Designing a minibinder for a Mobilicoccus anti-sigma factor antagonist

The target is an anti-sigma factor antagonist from Mobilicoccus.

Target sequence: MTDLSVTSEDLGPFTVVQATGDIDLVSAPVLRNSLESLFRQGRIRLVLDLRGVPFVDSTGLGILVGAQRAVAPHGGEVRLVCTAERVLRVFSITGLDQVFSVHTTPAEAAASAPPPPGGRGSA

Starting binder sequence: PSKSKIKKYKKFEKKLEKAMKKESLSEKEVKDIYKDAKDVFNDFFKDNPEKKEEFGFLVIDDDMDVELALMIFYNVVKAFINILKNQ

The predicted pose of the binder on its target:
Amino acid sequence: MTDLSVTSEDLGPFTVVQATGDIDLVSAPVLRNSLESLFRQGRIRLVLDLRGVPFVDSTGLGILVGAQRAVAPHGGEVRLVCTAERVLRVFSITGLDQVFSVHTTPAEAAASAPPPPGGRGSA
Amino acid sequence: PSKSKIKKYKKFEKKLEKAMKKESLSEKEVKDIYKDAKDVFNDFFKDNPEKKEEFGFLVIDDDMDVELALMIFYNVVKAFINILKNQ
């Protein structure tokens, strides 16, 4: 039995995926399956709301990176919402705060200007 | 303070830098890197057990994406070197 719950809802062009509970080896399939299901539905602009997640291990980090890799070739993206200092510390230590944009609310994440492409496609 | 530990960790850091620049790694190269990572991490936490909680997220899973694994190992070993330099 896993303590992780995952729900989703739309916010503008984004799908907000809210996770509550620890993300680790035991709970990871719950998050992975939810993200894969959304991808199969064509949902490629994601905000992962981790405010309810007090702990993420390397397995969980792999799921976040995997989701980004799945959507990026299709013009999608994954943005993070995270306020827990322990989890922000993990992102800082691992360098993942350089891979993902990290925000404090889903509204902020969904409203942020898309990062400019590396000098192309910007109008 | 251990000058030999810092040299060991810097050697691994450099190995990781080279691996991250490659287009692909062989299965043997990946296994060797994971073995070195486990050795370095075990060695660090043997002498710095109080740091285990701060790095409690660190789980080495052989099925982990290699590119992610290299990035995590690289940044973690850099953190270890910095900690040792400040002791």
């Amino acid at each position: 039995m896993t303590d992780l719950s995952v729900t989703s809802e739309d916010l503008g062009p984004f799908t907000v995926v809210q996770a509550t509970g620890d993300i680790d080896l035991v709970s990871a399939p719950v998050l992975r399956n939810s993200l894969e299901s959304l991808f199969r539905q064509g949902r490629i602009r994601l905000v992962l709301d981790l405010r309810g997640v007090p702990f993420v291990d390397s397995t969980g980090l792999g799921i976040l990176v995997g989701a980004q890799r799945a959507v990026a070739p299709h013009g999608g993206e994954v943005r993070l919402v995270c306020t827990a200092e322990r989890v922000l510390r993990v992102f800082s230590i691992t360098g993942l705060d350089q891979v993902f944009s990290v925000h404090t609310t889903p509204a902020e994440a969904a409203a942020s200007a898309p990062p400019p492409p590396g000098g192309r496609g910007s109008a | 303070p251990s000058k030999s530990k810092i040299k060991k960790y810097k050697k691994f850091e450099k190995k990781l830098e080279k691996a991250m620049k490659k287009e692909s790694l062989s299965e043997k190269e990946v296994k060797d890197i994971y073995k070195d990572a486990k050795d370095v991490f075990n060695d660090f936490f043997k002498d710095n057990p109080e740091k285990k909680e701060e790095f409690g997220f660190l789980v080495i899973d052989d099925d982990m994406d290699v590119e992610l694994a290299l990035m995590i190992f690289y940044n973690v070993v850099k953190a270890f070197i910095n900690i040792l330099k400040n002791q």

All structures and binding outcomes here are computed predictions, not measurements.

Candidate 1 makes the binder substitutions Asp65→Glu, Leu68→Arg and Val76→Ile. In the starting design, the first parent, Asp65 forms a salt bridge with target Arg69, Leu68 rests against target Val65, and Val76 grazes target Ile93. The combination is predicted to impair binding severely. No reliable complex emerges; one possible cause is the positive charge placed beside a hydrophobic valine.

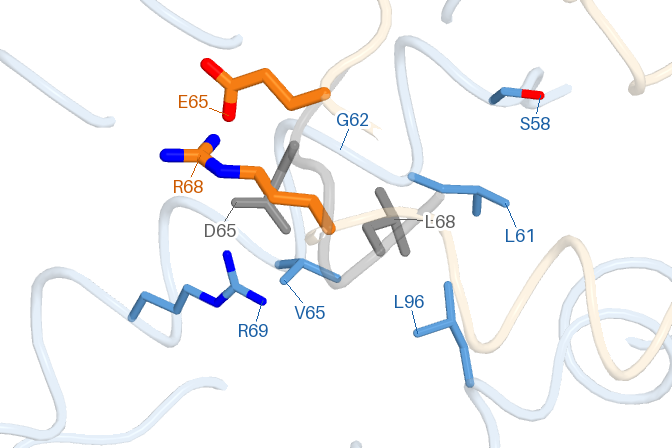
Leu68→Arg and Asp65→Glu overlaid on the parent's pose near target Val65 and Arg69, with old side chains gray, new ones orange and target residues blue. In every panel, a dashed line is a polar contact in that particular model; the description keeps to bonds found in a majority of the models.

Candidate 2 combines Phe57→His, Glu67→Asn and Asn75→Lys. Phe57 lies against target Phe55, Val90, Ile93 and Thr94 and hydrogen-bonds through its backbone to target Ser58. Glu67 pairs with target Arg69, and Asn75 hydrogen-bonds to the target's Thr94 backbone. In silico, the candidate underperforms badly. Its placement is uncertain, plausibly because hydrophobic, ionic and hydrogen-bonding anchors all change together.

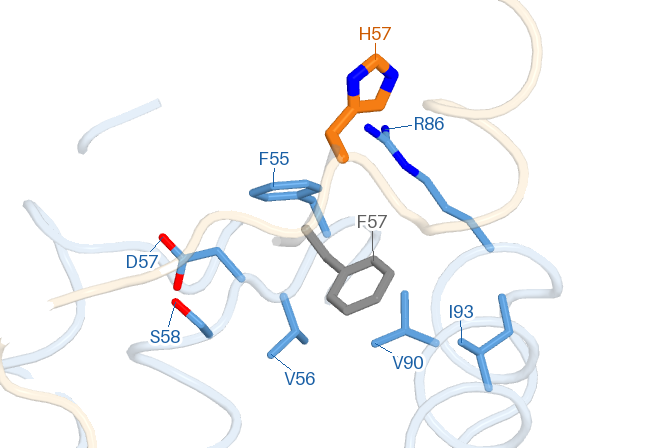
Phe57→His near target Phe55, Val90 and Ile93.

Candidate 3 carries Phe55→Tyr, Leu68→Phe and Met71→Ala, whose original residues touch target Ile93, Val65, and Leu96 with Val99, respectively. These changes are predicted to diminish binding. Tyr55 retains its partner and Phe68 adds target Leu61 and Gly62, but Ala71 no longer reaches the target, a loss that may outweigh the gains.

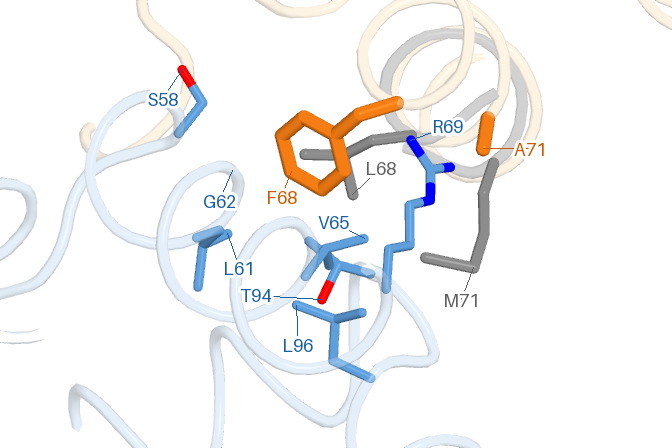
Leu68→Phe and Met71→Ala near target Leu61, Val65 and Leu96.

Candidate 4 introduces Phe12→Leu, Leu58→Met and Met71→Lys. Phe12 makes no lasting target contact, Leu58 brushes target Ser58, and Met71 covers target Leu96 and Val99. The candidate falls far below the parent in silico. Lys71 only skims target Thr94 and Val99, and binder Phe57 loses a hydrogen bond to target Ser58. A charged tip probably suits this hydrophobic patch poorly.

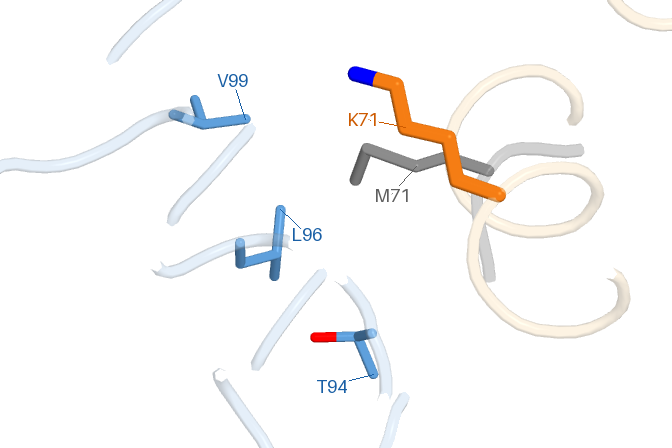
Met71→Lys near target Thr94, Leu96 and Val99.

Candidate 5 applies Leu68→Met, Met71→Leu and Asn75→Arg, at positions facing target Val65, the Leu96 patch and Thr94, respectively. Together they are predicted to impair binding greatly. Met68 keeps its contact, Leu71 disengages, and Arg75 touches Thr94 without the hydrogen bond. Hydrophobicity alone seems insufficient at position 71; reach and shape may matter too.

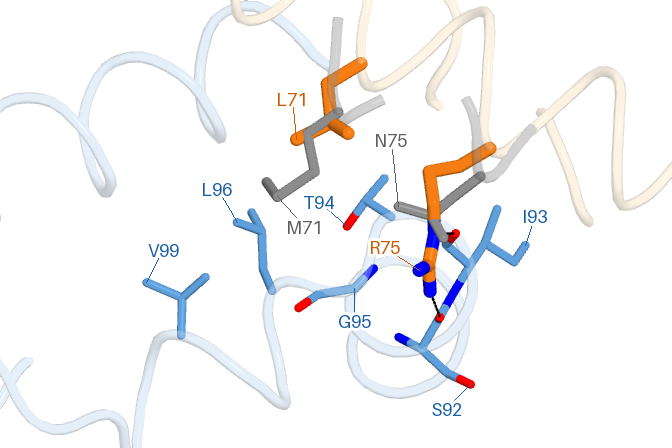
Asn75→Arg and Met71→Leu near target Thr94, Leu96 and Val99.

Candidate 6 has only Glu54→His, replacing a salt-bridge partner of target Arg89. It is predicted to diminish binding sharply. His54 merely grazes target Ile93. Histidine is mostly neutral, so the missing charge pair is the likely cause.

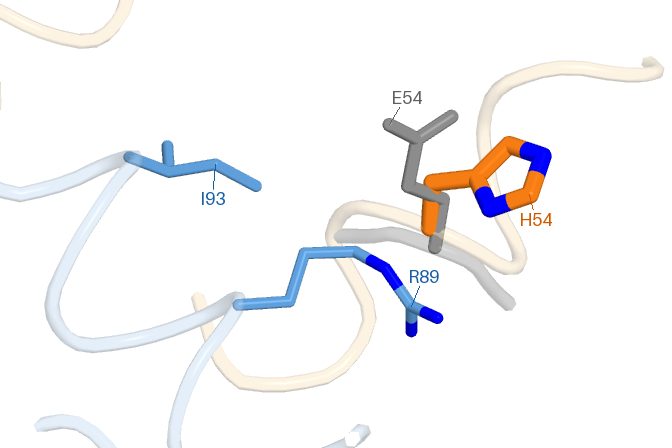
Glu54→His near target Arg89 and Ile93.

Candidate 7 makes Asp61→Tyr, at a loop position that lightly touches target Thr59. This is predicted to improve binding. Tyr61 settles against target Ser58 and Thr59, probably because its ring offers more packing surface than a short carboxylate. This candidate becomes the parent.

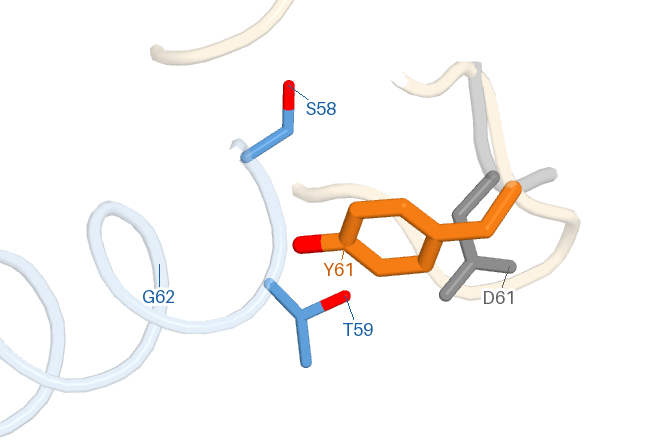
Asp61→Tyr near target Ser58 and Thr59.

Candidate 8 brings together Ile60→Gly, Met71→Tyr and Ala79→Glu. Of the old residues, only Met71 holds a steady contact, with target Leu96. The candidate outperforms the parent in silico. Tyr71 spans target Gly95, Leu96 and Val99 and hydrogen-bonds to the Gly95 backbone, while Glu79 pairs with target Arg89 and leans on Ile93. Near Gly60, binder Val59 gains a backbone hydrogen bond to target Ser58, although Tyr61 loses its packing. Any of the substitutions may contribute, and all pass into the new parent.

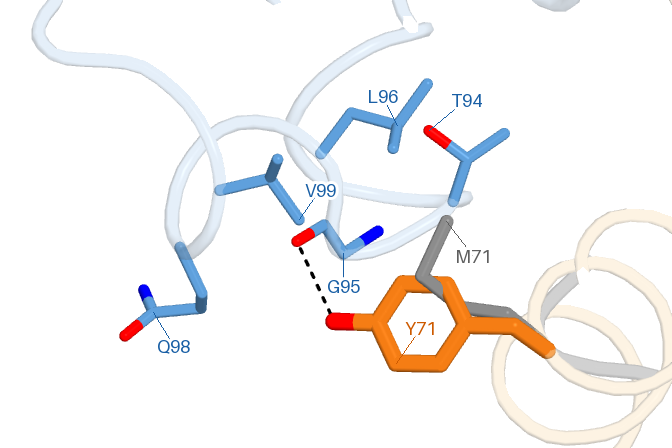
Met71→Tyr near target Gly95, Leu96 and Val99.

Candidate 9 pairs Leu58→Val with the reversions Tyr71→Met and Glu79→Ala. Leu58 brushes target Ser58, Tyr71 holds the Gly95 region, and Glu79 engages Arg89. The set is predicted to impair binding heavily. Met71 retains only Leu96 and Ala79 loses contact, suggesting that the tyrosine, the glutamate or both help the parent.

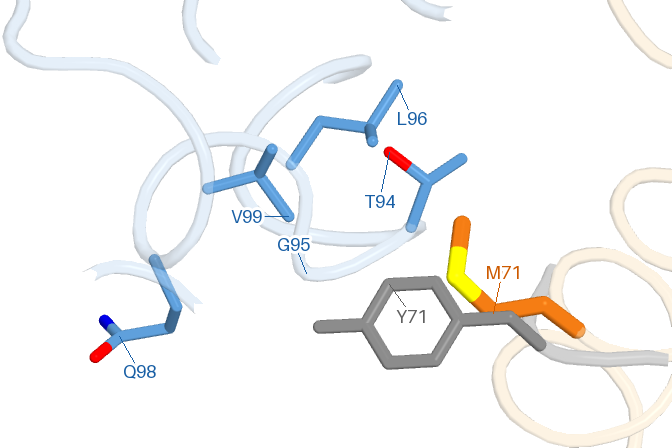
Tyr71→Met near target Gly95, Leu96 and Val99.

Candidate 10 changes the same positions, facing target Ser58, Gly95 and Arg89, with Leu58→Met, Tyr71→Pro and Glu79→Ala. It underperforms by a wide margin in silico. Pro71 just reaches target Thr94, and Ala79 cannot form the salt bridge. Proline may also distort the binder's fourth helix, since it lacks a backbone NH.

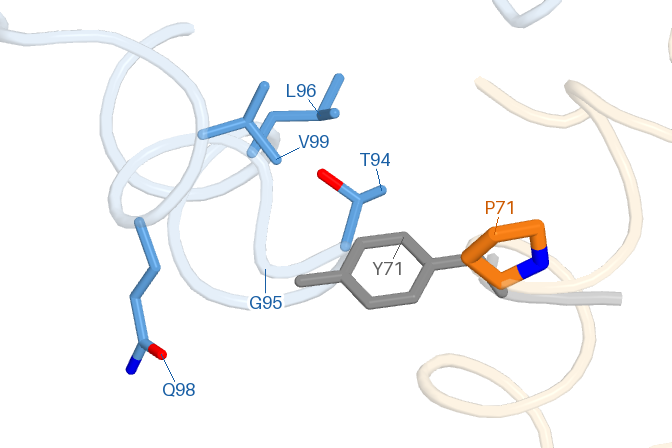
Tyr71→Pro near target Thr94, Gly95 and Leu96.

Candidate 11 contains only Asn75→Ser. The asparagine touches target Thr94 and hydrogen-bonds to its backbone. The substitution is predicted to diminish binding greatly. Serine preserves both interactions, so the contacts do not explain the result.

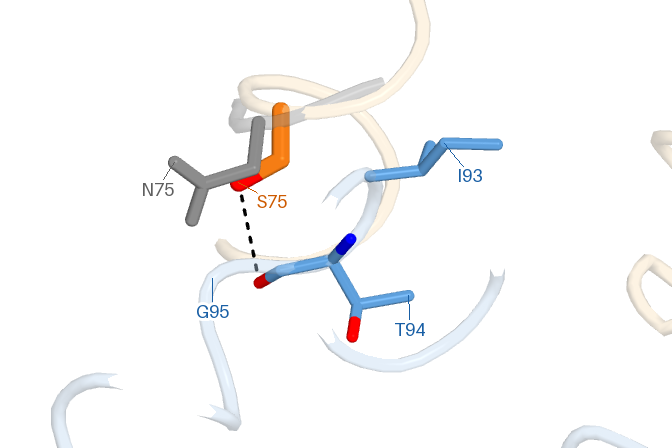
Asn75→Ser near target Ile93, Thr94 and Gly95.

Candidate 12 combines Glu53→Pro, Phe57→Asp and Val59→Thr. Glu53 grazes target Arg86, and Phe57 lies against target Val90, Ile93 and Thr94. Both Phe57 and Val59 touch target Asp57 and hydrogen-bond to target Ser58. The changes are predicted to impair binding drastically. The complex cannot be modelled with confidence. A carboxylate beside hydrophobic residues and another aspartate is a likely liability, as is proline in a helix.

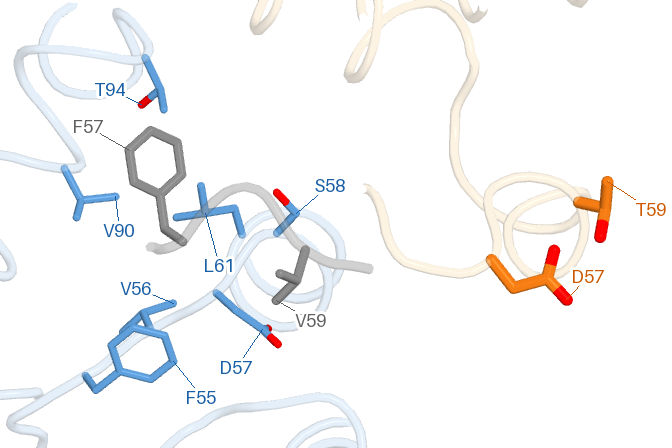
Phe57→Asp and Val59→Thr overlaid on the parent's pose near target Asp57, Ser58 and Val90.

Candidate 13 makes Ile72→Ala, shortening a side chain that rests against target Thr94. In silico it strongly underperforms. Ala72 still touches Thr94, but binder Tyr71 loses its hydrogen bond to target Gly95, and binder Val59 loses target Asp57 and a backbone bond to Ser58. Isoleucine's bulk may keep these other contacts aligned.

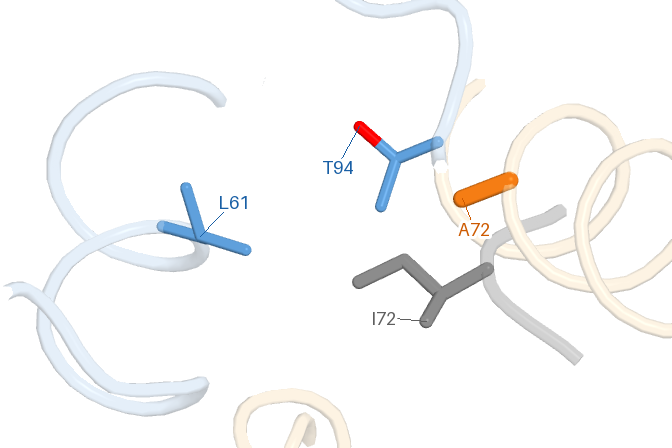
Ile72→Ala near target Leu61 and Thr94.

Candidate 14 introduces Val76→Gln, where the valine makes only glancing contact with target Ile93. This is predicted to diminish binding severely. No dependable binding arrangement is found. So light a contact explains little; perhaps a larger side chain disturbs packing here, which would also fit the isoleucine in candidate 1.

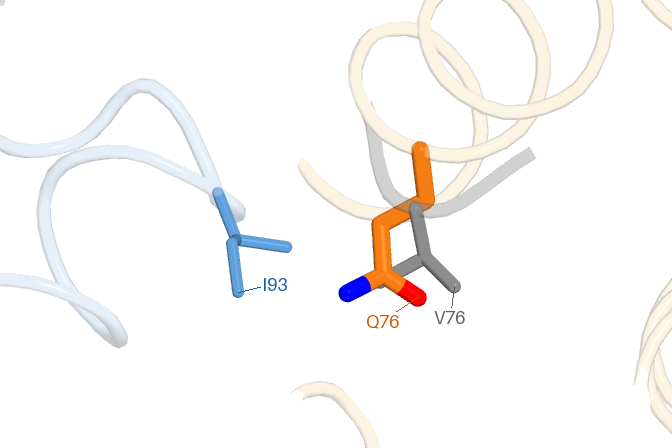
Val76→Gln near target Ile93.

Candidate 15 carries Tyr71→Asn alone, replacing the ring that covers target Gly95, Leu96 and Val99 and hydrogen-bonds to Gly95. It greatly underperforms the parent in silico. Asn71 only skims target Thr94. This isolates the tyrosine's importance: asparagine can form hydrogen bonds but apparently lacks the necessary reach and surface.

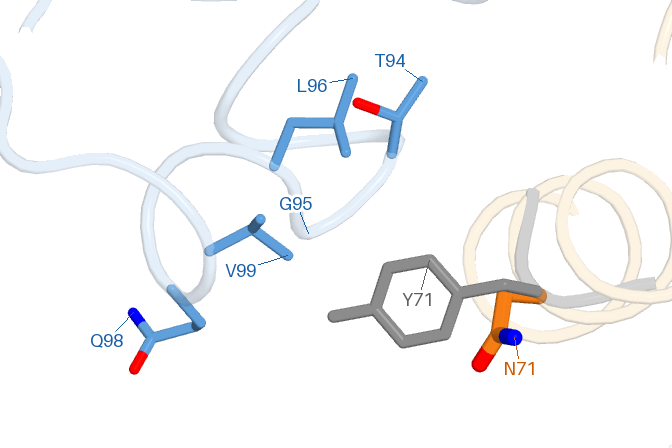
Tyr71→Asn near target Thr94, Gly95 and Leu96.

Candidate 16 applies Glu54→Gln, Gly60→Ser and Leu68→Phe. Glu54 pairs with target Arg89 and touches Ile93, Gly60 brushes target Ser58 and Thr59, and Leu68 meets target Val65. The trio is predicted to impair binding substantially. Ser60 gains a hydrogen bond to Ser58, and Phe68 reaches target Leu96 while binder Tyr71 loses it. Neither position 54 nor binder Glu79 now forms a salt bridge with Arg89, which probably costs more than the new contacts supply.

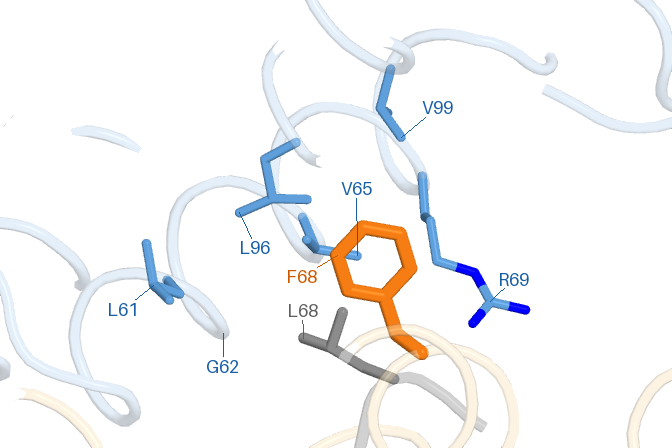
Leu68→Phe near target Val65 and Leu96.

Candidate 17 joins Leu58→Met, Gly60→Ile and Tyr71→Pro. The first two positions lightly touch target Ser58, and Tyr71 holds the Gly95 region. A large loss of binding is predicted. Met58 sits more closely against Ser58, but Ile60 disengages, Pro71 only grazes target Thr94, and binder Asp65 loses its salt bridge with target Arg69. Removing the tyrosine again seems a major cause.

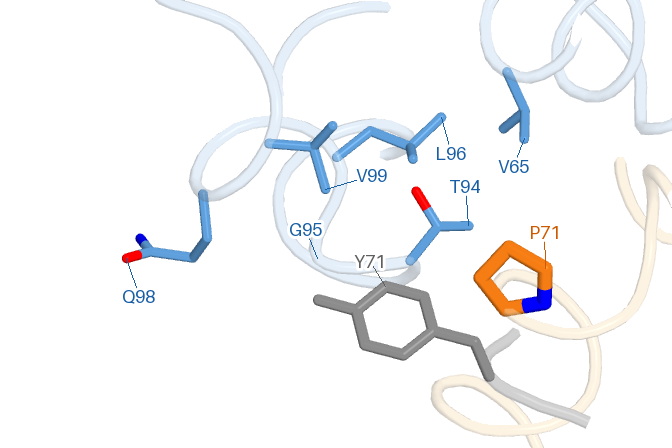
Tyr71→Pro near target Thr94, Gly95, Leu96 and Val99.

Candidate 18 makes Phe45→Leu, Gly56→Ala and Met64→Leu. Phe45 has no persistent target contact, Gly56 brushes target Phe55, and Met64 rests against target Ser58. The combination is predicted to boost binding. Ala56 now lies against target Phe55 and Leu64 keeps Ser58, though binder Val59 gives up a hydrogen bond. Alanine's methyl group may add packing and stiffen the loop, but its effect is not isolated. This candidate becomes the parent.

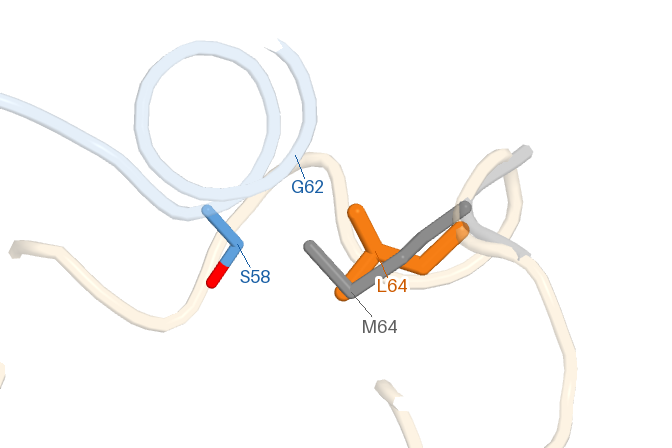
Met64→Leu near target Ser58 and Gly62.

Candidate 19 combines Glu53→Gln, Val59→Lys and Leu64→Ala. In the parent, Glu53 forms a salt bridge with target Arg86, Val59 touches target Asp57 and hydrogen-bonds to Ser58, and Leu64 also contacts Ser58. The candidate underperforms in silico and is not carried forward. Gln53 loses the salt bridge, Ala64 loses contact, and Lys59 keeps the backbone bond without pairing with Asp57. These losses probably add up.

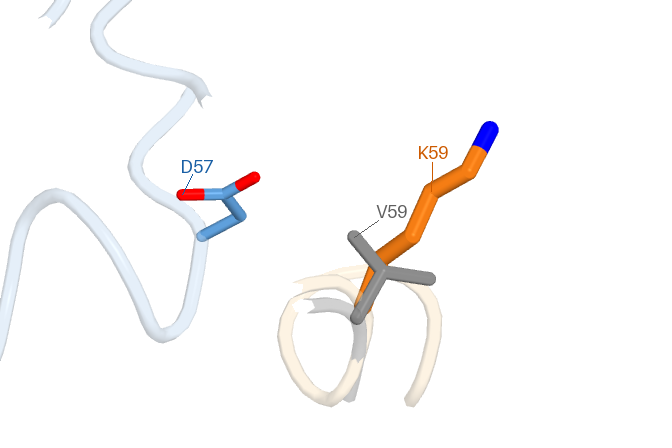
Val59→Lys near target Asp57.

The best design overall is candidate 18, which has a confidently modelled interface and far outperforms the start in silico. It carries Phe45→Leu, Gly56→Ala, Ile60→Gly, Asp61→Tyr, Met64→Leu, Met71→Tyr and Ala79→Glu.

Final binder sequence: PSKSKIKKYKKFEKKLEKAMKKESLSEKEVKDIYKDAKDVFNDFLKDNPEKKEEFAFLVGYDDLDVELALYIFYNVVKEFINILKNQ

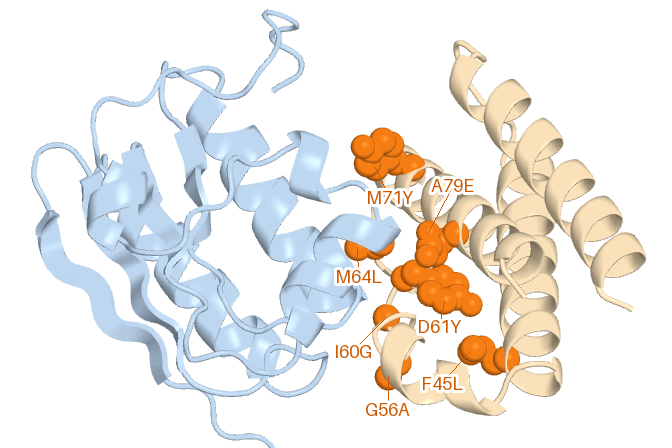
The final complex, with the target pale blue, the binder pale orange and side chains that differ from the start as orange spheres.

The predictions favor a hydrophobic center with acidic residues around it. Binder Phe57 supplies an aromatic ring against target Val90, Ile93 and Thr94, while its backbone and that of Val59 hydrogen-bond to target Ser58. Binder Phe55, Ala56, Leu64 and Leu68 add nonpolar packing, and tyrosine is preferred to aspartate at position 61. Along the binder's fourth helix, single substitutions support tyrosine at 71 for reach and hydrogen bonding to target Gly95, bulky isoleucine at 72, asparagine at 75 and compact valine at 76.

The target's arginines are best met by carboxylates: Glu53 for Arg86, Glu54 and Glu79 for Arg89, and Asp65 and Glu67 for Arg69. Only Glu54 is tested alone. The predictions disfavor neutralizing these acids, putting charges against the hydrophobic patches, shrinking positions 71 and 72, and placing proline in the contacting helices.